User: The target is a reductase C-terminal domain-containing protein from Verrucomicrobiota.

Target sequence: MPYFWTEMFDLRLEFVGDFSLRPTRVALQGTYARKKFVARYYQGDRLRALLLSQAAPREVEAAKAELRTALGK

Starting nanobody, numbered sequentially: QVQLVESGGGSVQAGGSLRLSCAASGTDLDSNLVGWFRQAPGKEREGVAALFERFGFTYYADSVKGRFTVSLDNAKNTVYLQMNSLKPEDTALYYCAAVNIGGRRGSSLSGSFYWGQGTQVTVSA

Modelled complex:
Amino acid sequence: MPYFWTEMFDLRLEFVGDFSLRPTRVALQGTYARKKFVARYYQGDRLRALLLSQAAPREVEAAKAELRTALGK
Amino acid sequence: QVQLVESGGGSVQAGGSLRLSCAASGTDLDSNLVGWFRQAPGKEREGVAALFERFGFTYYADSVKGRFTVSLDNAKNTVYLQMNSLKPEDTALYYCAAVNIGGRRGSSLSGSFYWGQGTQVTVSA
Repeated sequence: MPYFWTEMFDLRLEFVGDFSLRPTRVALQGTYARKKFVARYYQGDRLRALLLSQAAPREVEAAKAELRTALGK
Repeated sequence: QVQLVESGGGSVQAGGSLRLSCAASGTDLDSNLVGWFRQAPGKEREGVAALFERFGFTYYADSVKGRFTVSLDNAKNTVYLQMNSLKPEDTALYYCAAVNIGGRRGSSLSGSFYWGQGTQVTVSA
């Protein structure tokens, strides 16, 4: 499972999954302005990637598990 | 070979506007997390704006919100920073930087950030 993280400004950004294709739908939990968010990126109905900001380690592991389940169908 | 080239810097009076450009070769900027950074003399480099265009992510430092806008012209593989209502404290050397996210395969904790050489912005009172 692809995974990358970086720090930019005061954000810790975690990239989970496949970022090679432009998503057809984006679901945002939180807001960019509040700095803590989770963005879910879909191809059709299939979850392909998540971007997390300021996430706790357990939230990152949960995101990896969520994506693993979505890809395993 | 990835190269980033900034342009569009110059001198302007307070209240004025400038548009910076960052033209890329060797990578597609829409697959990159792209950032604008600045460094004033005697200060640490600070982030100004970020864009991950393919995924609709934009982010701005509080000091520039509402005044600066980051955008991408994908056909020209060029990211812009539109700077309006400029203030003397915006005086700095401005850099663009990019890291490729969309081309990654497998798990990786590392990636190469590419930096431009910078373009000077000077805002006089």

All structures and outcomes here are computed predictions, not experimental measurements.

What does L33I+G56Q+F57Y+S108R do to predicted binding? Binder L33 contacts target M8, F57 nestles among target L13, Y32, F37 and L51, and the other two make glancing contacts.

Expert: It greatly impairs predicted binding. I33 adds target F15, but Y57 loses target L13 and L51. A hydroxyl may suit that greasy pocket poorly, though any of these replacements could contribute.

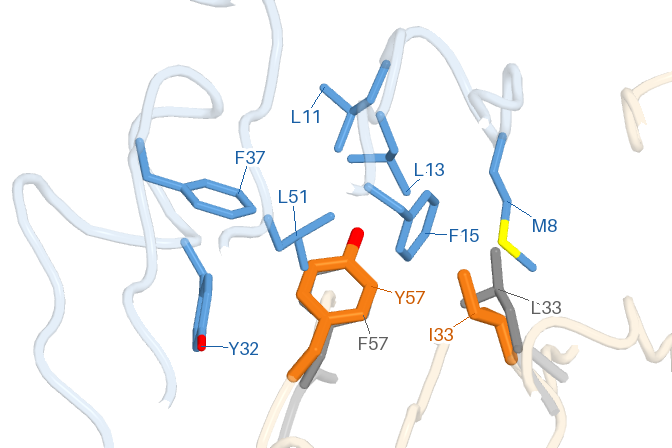
F57Y and L33I near target M8, L13 and L51, with old side chains gray, new ones orange and target residues blue. Here and below, any dashes link polar atoms that lie close in one sampled model; the text goes by what most predictions agree on, which may be fewer bonds.

User: Does E53K+R54L+F55L+Y59F strengthen or weaken the modelled complex? E53 pairs with target R22, R54 hydrogen-bonds to the target's F19 and S20 backbone, F55 contacts target F19, P23 and Y41, and Y59 hydrogen-bonds to target D10.

Expert: It weakens it greatly, leaving no reliable pose. Putting lysine near target R22 while removing hydrogen-bonding groups may be too disruptive.

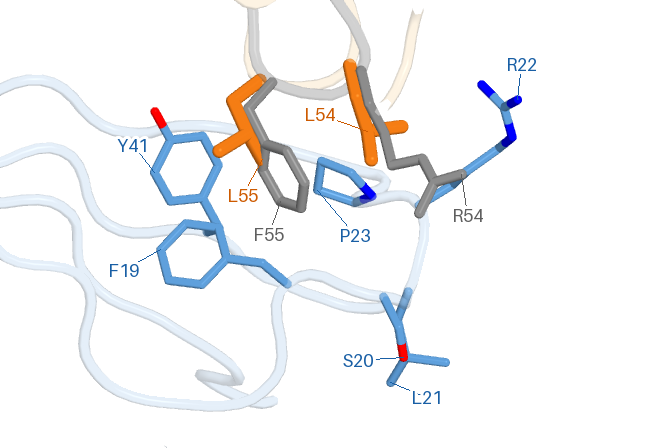
F55L and R54L beside target F19, R22 and Y41.

User: Is predicted binding up, down or flat with just R54N+F55L, both beside target F19?

Expert: Down. N54 hydrogen-bonds to target R22 instead of the backbone, L55 loses target P23, and E53's salt bridge disappears. The shorter side chains probably cover this patch less well.

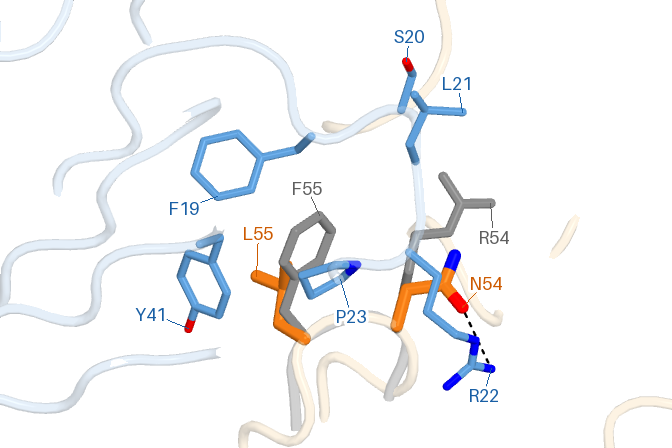
F55L and R54N near target F19, R22 and P23.

User: Is V34A+R54L+I101L+S107D predicted to outperform the parent sequence, still the starting nanobody? Besides R54's backbone bonds, I101 contacts target F4, F15 and F19, while V34 and S107 graze target M8 and Y3.

Expert: No, it is predicted to underperform badly. No trustworthy pose emerges, so contacts cannot explain the loss.

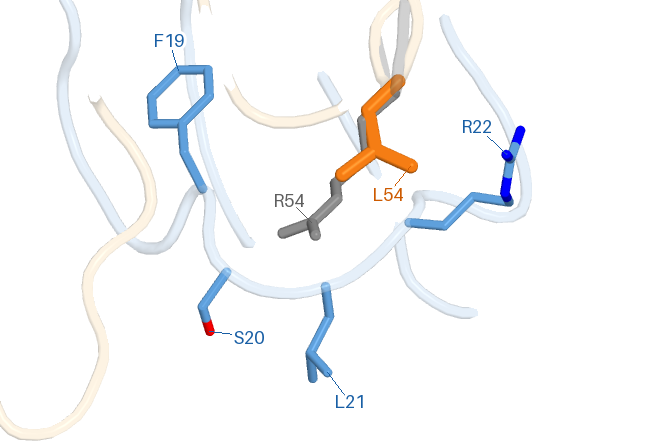
R54L beside target F19, S20, L21 and R22.

User: How does F57Y+S110T affect predicted binding? F57 occupies the target's L13 and L51 pocket, and S110 brushes target F4.

Expert: Predicted binding suffers greatly. T110 rests against target F4, but Y57 again loses target L51. The repeat suggests that the pocket disfavors a hydroxyl, although F57Y is not isolated.

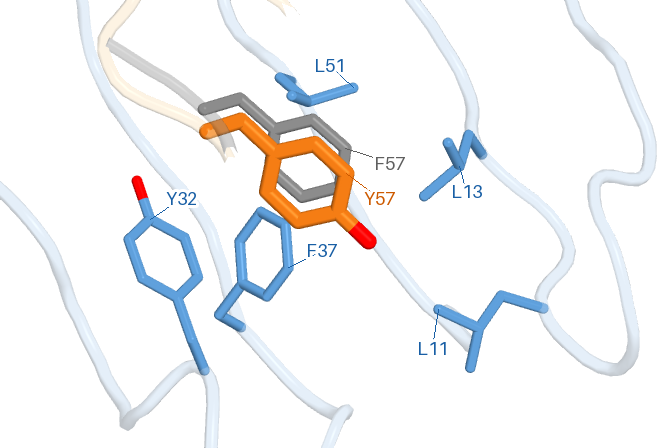
F57Y among target L13, Y32, F37 and L51.

User: Does L33I+Y59F strengthen or weaken the modelled complex? L33 touches target M8, while Y59 contacts target F9, L11 and K35 and bonds to D10.

Expert: It weakens it greatly. I33 adds target F15, but F59 loses target K35 and, lacking a hydroxyl, the D10 bond. That polar link may matter, though L33I could share the blame.

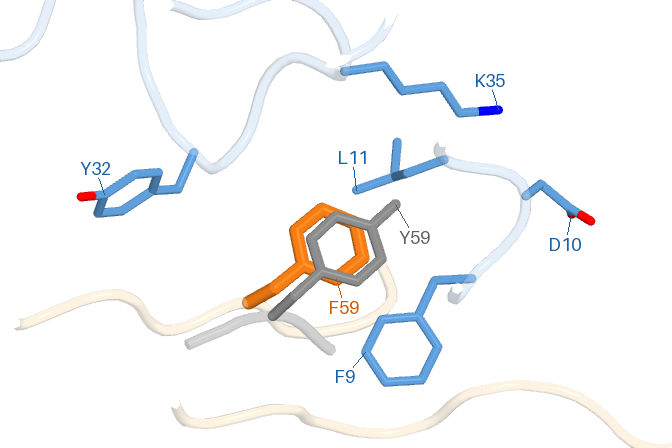
Y59F near target F9, D10 and K35.

User: Up, down or flat for predicted binding after R54W+I101V+S108F+F113T? R54 bonds to the target backbone, I101 meets three target phenylalanines, and S108 and F113 skim target F4 and T6.

Expert: Flat, so the parent sequence stays. W54 loses the bonds but still lies against target L21 and R22, and V101 keeps all three rings. New backbone bonds from binder F55 and G56 may compensate.

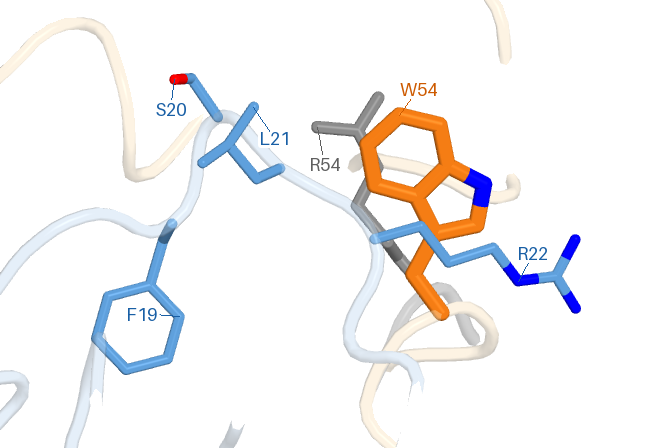
R54W beside target L21 and R22.

User: Is F52W+F55L predicted to beat the parent sequence? F52 contacts target F15 and F19, and F55 spans target F19, P23 and Y41.

Expert: No, it is predicted to underperform. W52 keeps its partners, but L55 loses target P23, and binder F57 loses target L13. Resizing both side chains may unsettle the loop.

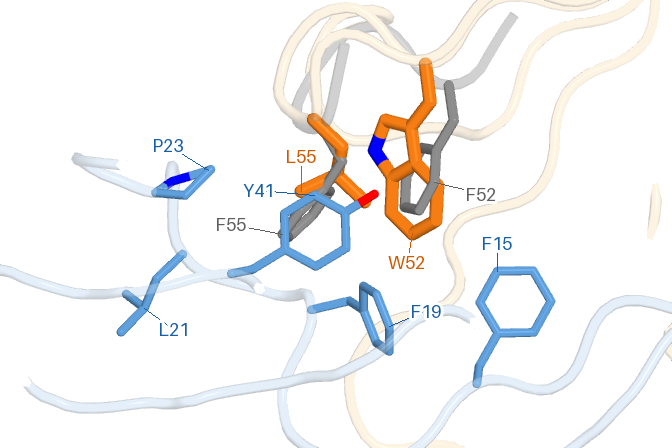
F55L and F52W near target F15, F19 and P23.

User: What does S107G+S108N do to predicted binding? These CDR3 serines only graze target Y3 and F4.

Expert: It enhances predicted binding, and the variant becomes the parent sequence. N108 rests against target W5, while the backbones of binder G107 and L109 bond to target W5's backbone, and R105's to target Y3's. CDR3 apparently pairs with the target's strand, perhaps helped by glycine's flexibility. This seems to outweigh lost polar contacts at binder E53, R54 and Y59.

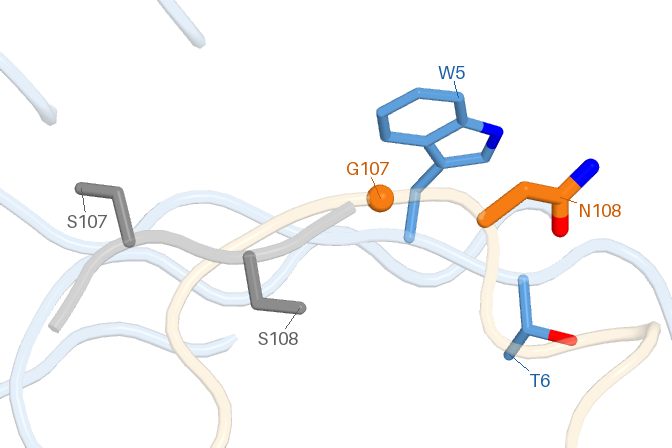
S107G and S108N near target W5 and T6, with the old binder laid onto the new pose.

User: Does F52Y+F55R+F57A+G102F strengthen or weaken the modelled complex? The three phenylalanines cover hydrophobic target residues including F19 and L51, and G102 forms a backbone bond with target S20.

Expert: It weakens it greatly, and no dependable pose remains. Trading two interface rings for a charge and a methyl group plausibly undermines the hydrophobic contact.

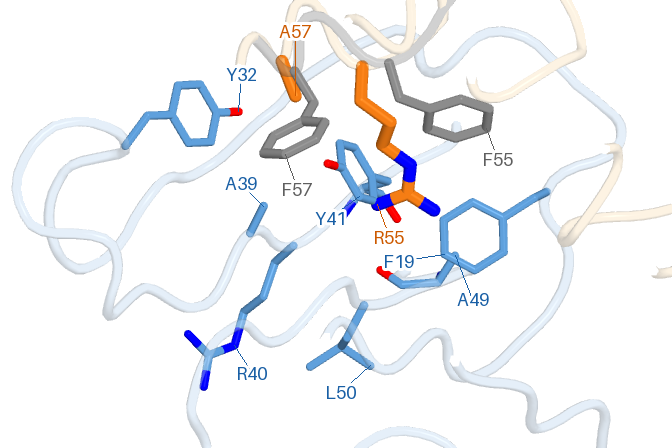
F55R and F57A near target F19, Y32 and Y41, with the variant laid onto the earlier design's pose.

User: Is predicted binding up, down or flat after G56F+G107A? The glycines' backbones bond to target Y32 and W5, respectively.

Expert: Down. F56 reaches target P23 and V26, and A107 keeps its bond, but the binder's backbone links to target Y3 and S20 disappear. Either side chain may restrict a loop shape that glycine allows.

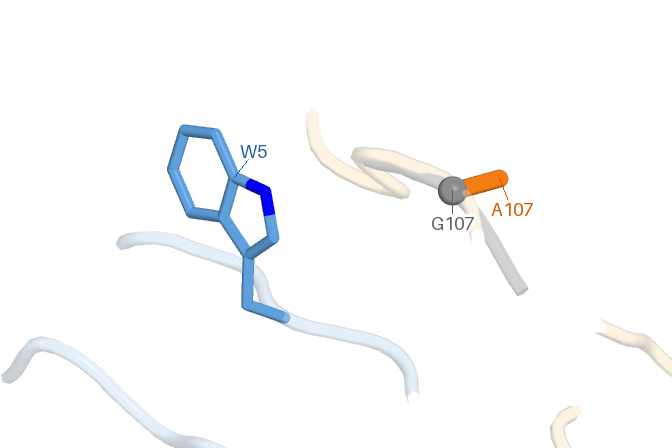
G107A beside target W5.

User: Is E53H+G102A predicted to outperform the parent sequence? E53 now only brushes target R22, and G102 bonds to target S20.

Expert: Yes, it is predicted to outperform it, and becomes the parent sequence. H53 and A102 touch the target lightly, while binder G103 takes up a bond to target S20. The contacts do not clearly explain the gain.

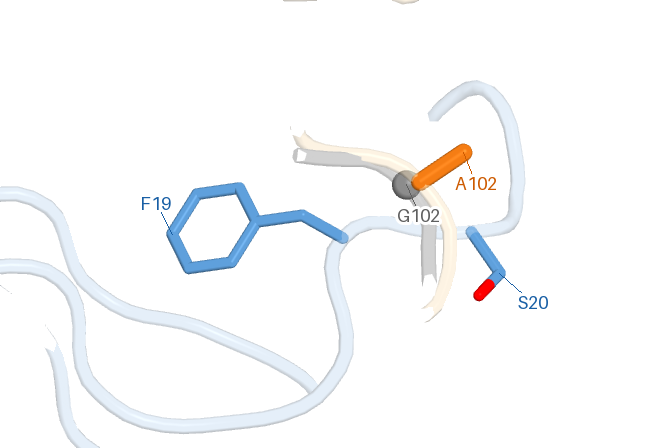
G102A near target F19 and S20.

User: How does L33T+S110L affect predicted binding? L33 now contacts target F9, while S110 hydrogen-bonds to target T6 and touches M8.

Expert: It sharply impairs predicted binding. Both new side chains make only faint contact, and binder F57 loses target L13. Threonine may be too small and polar for the target's M8 and F9 patch, but its effect is not isolated.

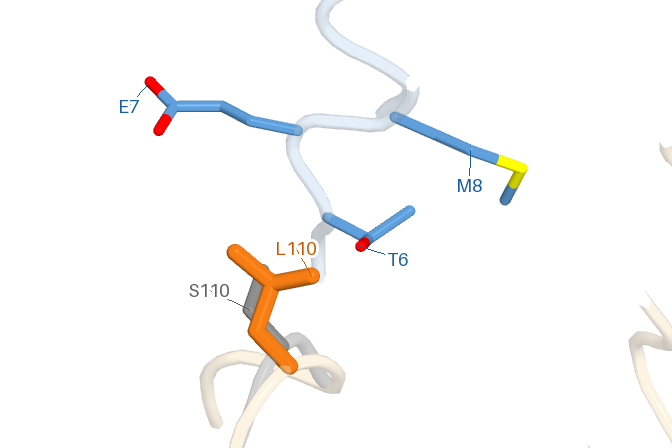
S110L near target T6, E7 and M8.

User: Does F57H+L109Q strengthen or weaken the modelled complex? F57 fills its pocket, and L109 contacts target F4, W5, T6 and F15.

Expert: It weakens it greatly. H57 hydrogen-bonds to target Y32 but leaves target L13, F37 and L51, and Q109 merely skims target W5. Both sites probably need nonpolar side chains.

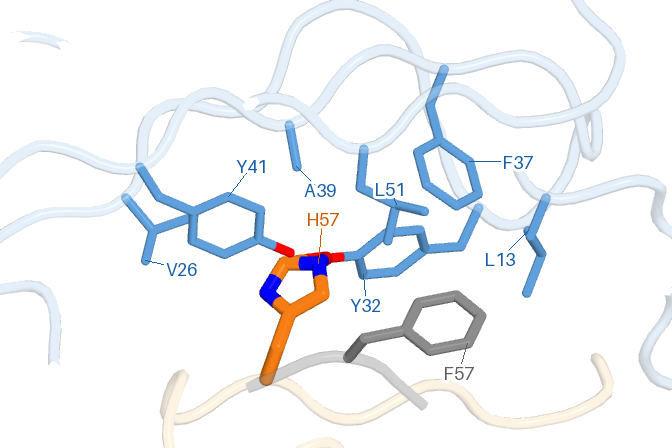
F57H among target L13, Y32, F37 and L51.

User: Up, down or flat for predicted binding after F52L+T58V+S110K+S112Y? F52 contacts target F15 and F19, T58 grazes target Y32, S110 bonds to target T6, and S112 has no steady partner.

Expert: Up, making this the parent sequence. The new side chains touch the target little or not at all. Binder L33 and A50 shift from target F9 to M8, and G56 bonds to target Y32. Subtle repositioning may help, but no single replacement can be credited.

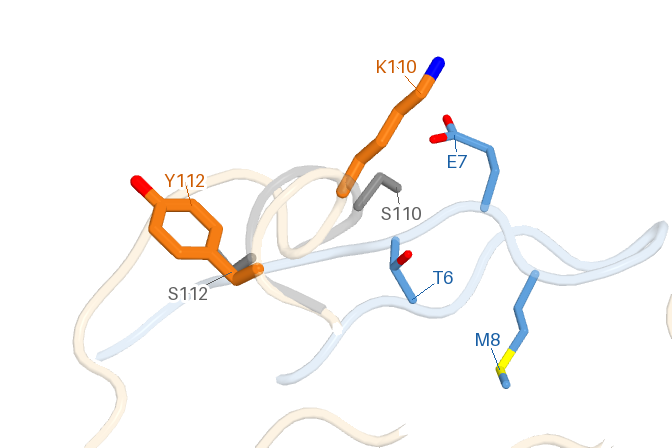
S110K and S112Y near target T6, E7 and M8.

User: Is V58T+L109Y predicted to beat the parent sequence? V58 brushes target Y32, while L109 contacts target F4 and T6 and bonds to W5.

Expert: No, it is predicted to underperform. T58 still brushes target Y32 and Y109 keeps the backbone bond, but it loses target T6, and binder R105 loses target P2. Tyrosine may fit less snugly against the strand, though the reversion could also matter.

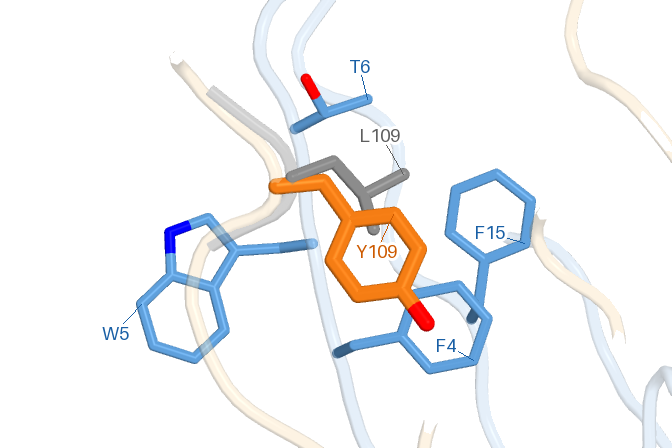
L109Y near target F4, W5 and T6.

User: What does F55L+I101L do to predicted binding? F55 covers target F19, P23 and Y41, with a backbone bond to Y41, and I101 meets target F4, F15 and F19.

Expert: It impairs predicted binding. L55 keeps its neighbors but loses the bond, and L101 loses target F4. Shape probably matters here as well as hydrophobicity.

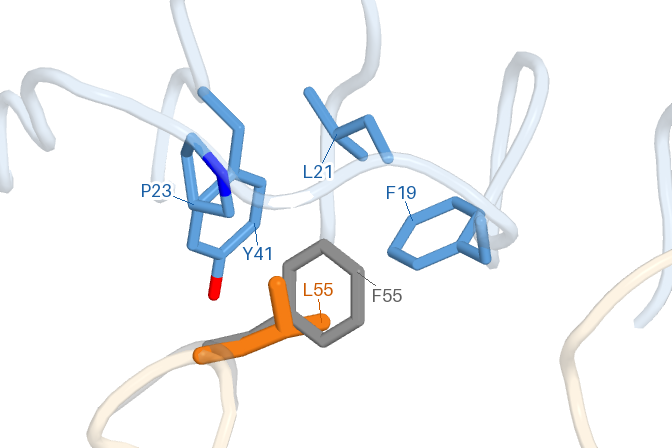
F55L beside target F19, P23 and Y41.

User: Does D30G+G35K+V58T+Y59N strengthen or weaken the modelled complex? D30 forms a salt bridge with target R22, G35 and V58 skim target M8 and Y32, and Y59 contacts target F9, D10, L11 and K35.

Expert: It weakens it. N59 bonds to target D10 and K35 but loses L11, and the salt bridge goes. Binder K35 meets target M8, perhaps displacing binder F37, which loses target M8 and F9.

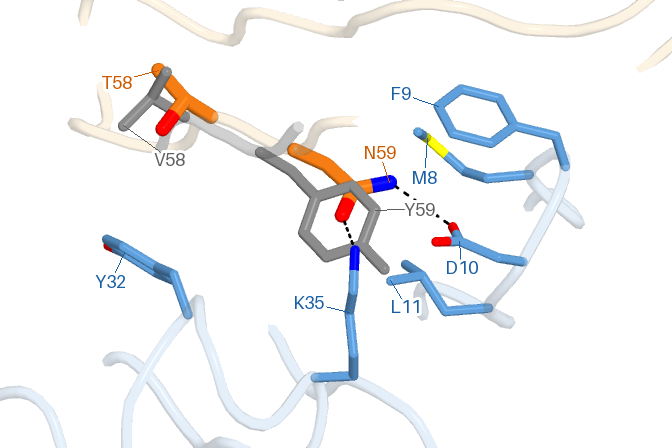
Y59N and V58T near target D10, L11, Y32 and K35.

User: Which design comes out best, and what does this target want?

Expert: The best carries F52L+E53H+T58V+G102A+S107G+S108N+S110K+S112Y. It is predicted to bind far better than the start, with a confidently modelled interface.

Final sequence: QVQLVESGGGSVQAGGSLRLSCAASGTDLDSNLVGWFRQAPGKEREGVAALLHRFGFVYYADSVKGRFTVSLDNAKNTVYLQMNSLKPEDTALYYCAAVNIAGRRGGNLKGYFYWGQGTQVTVSA

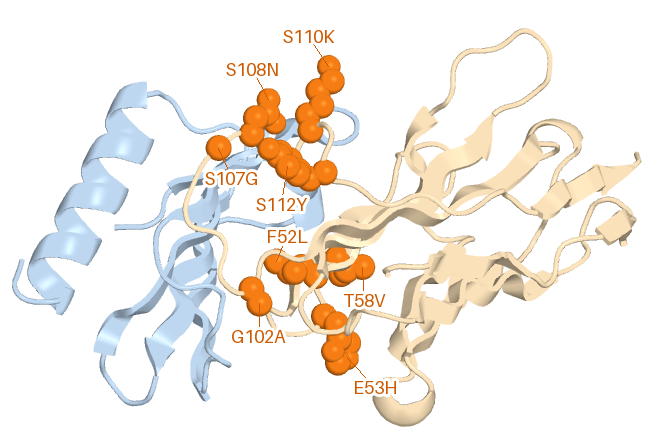
The final complex, with the target pale blue, the binder pale orange and side chains that differ from the start as orange spheres.

The predictions favor an aromatic CDR2: binder F57 in the pocket of target L13, Y32, F37 and L51, F55 against target F19, P23 and Y41, and Y59 offering a ring to target F9 and L11 and a hydroxyl to D10. Binder L33 and F37 cover target M8, I101 meets the target's phenylalanines, and D30 pairs with target R22. In CDR3, the predictions favor G107, N108 and L109 lying along the target's Y3 to T6 strand, held by backbone bonds.

They disfavor variants with polar or small residues at binder position 57, leucine at 55, glutamine or tyrosine at 109, or replacements of L33 or Y59. Since replacements always come in groups, these preferences remain inferences.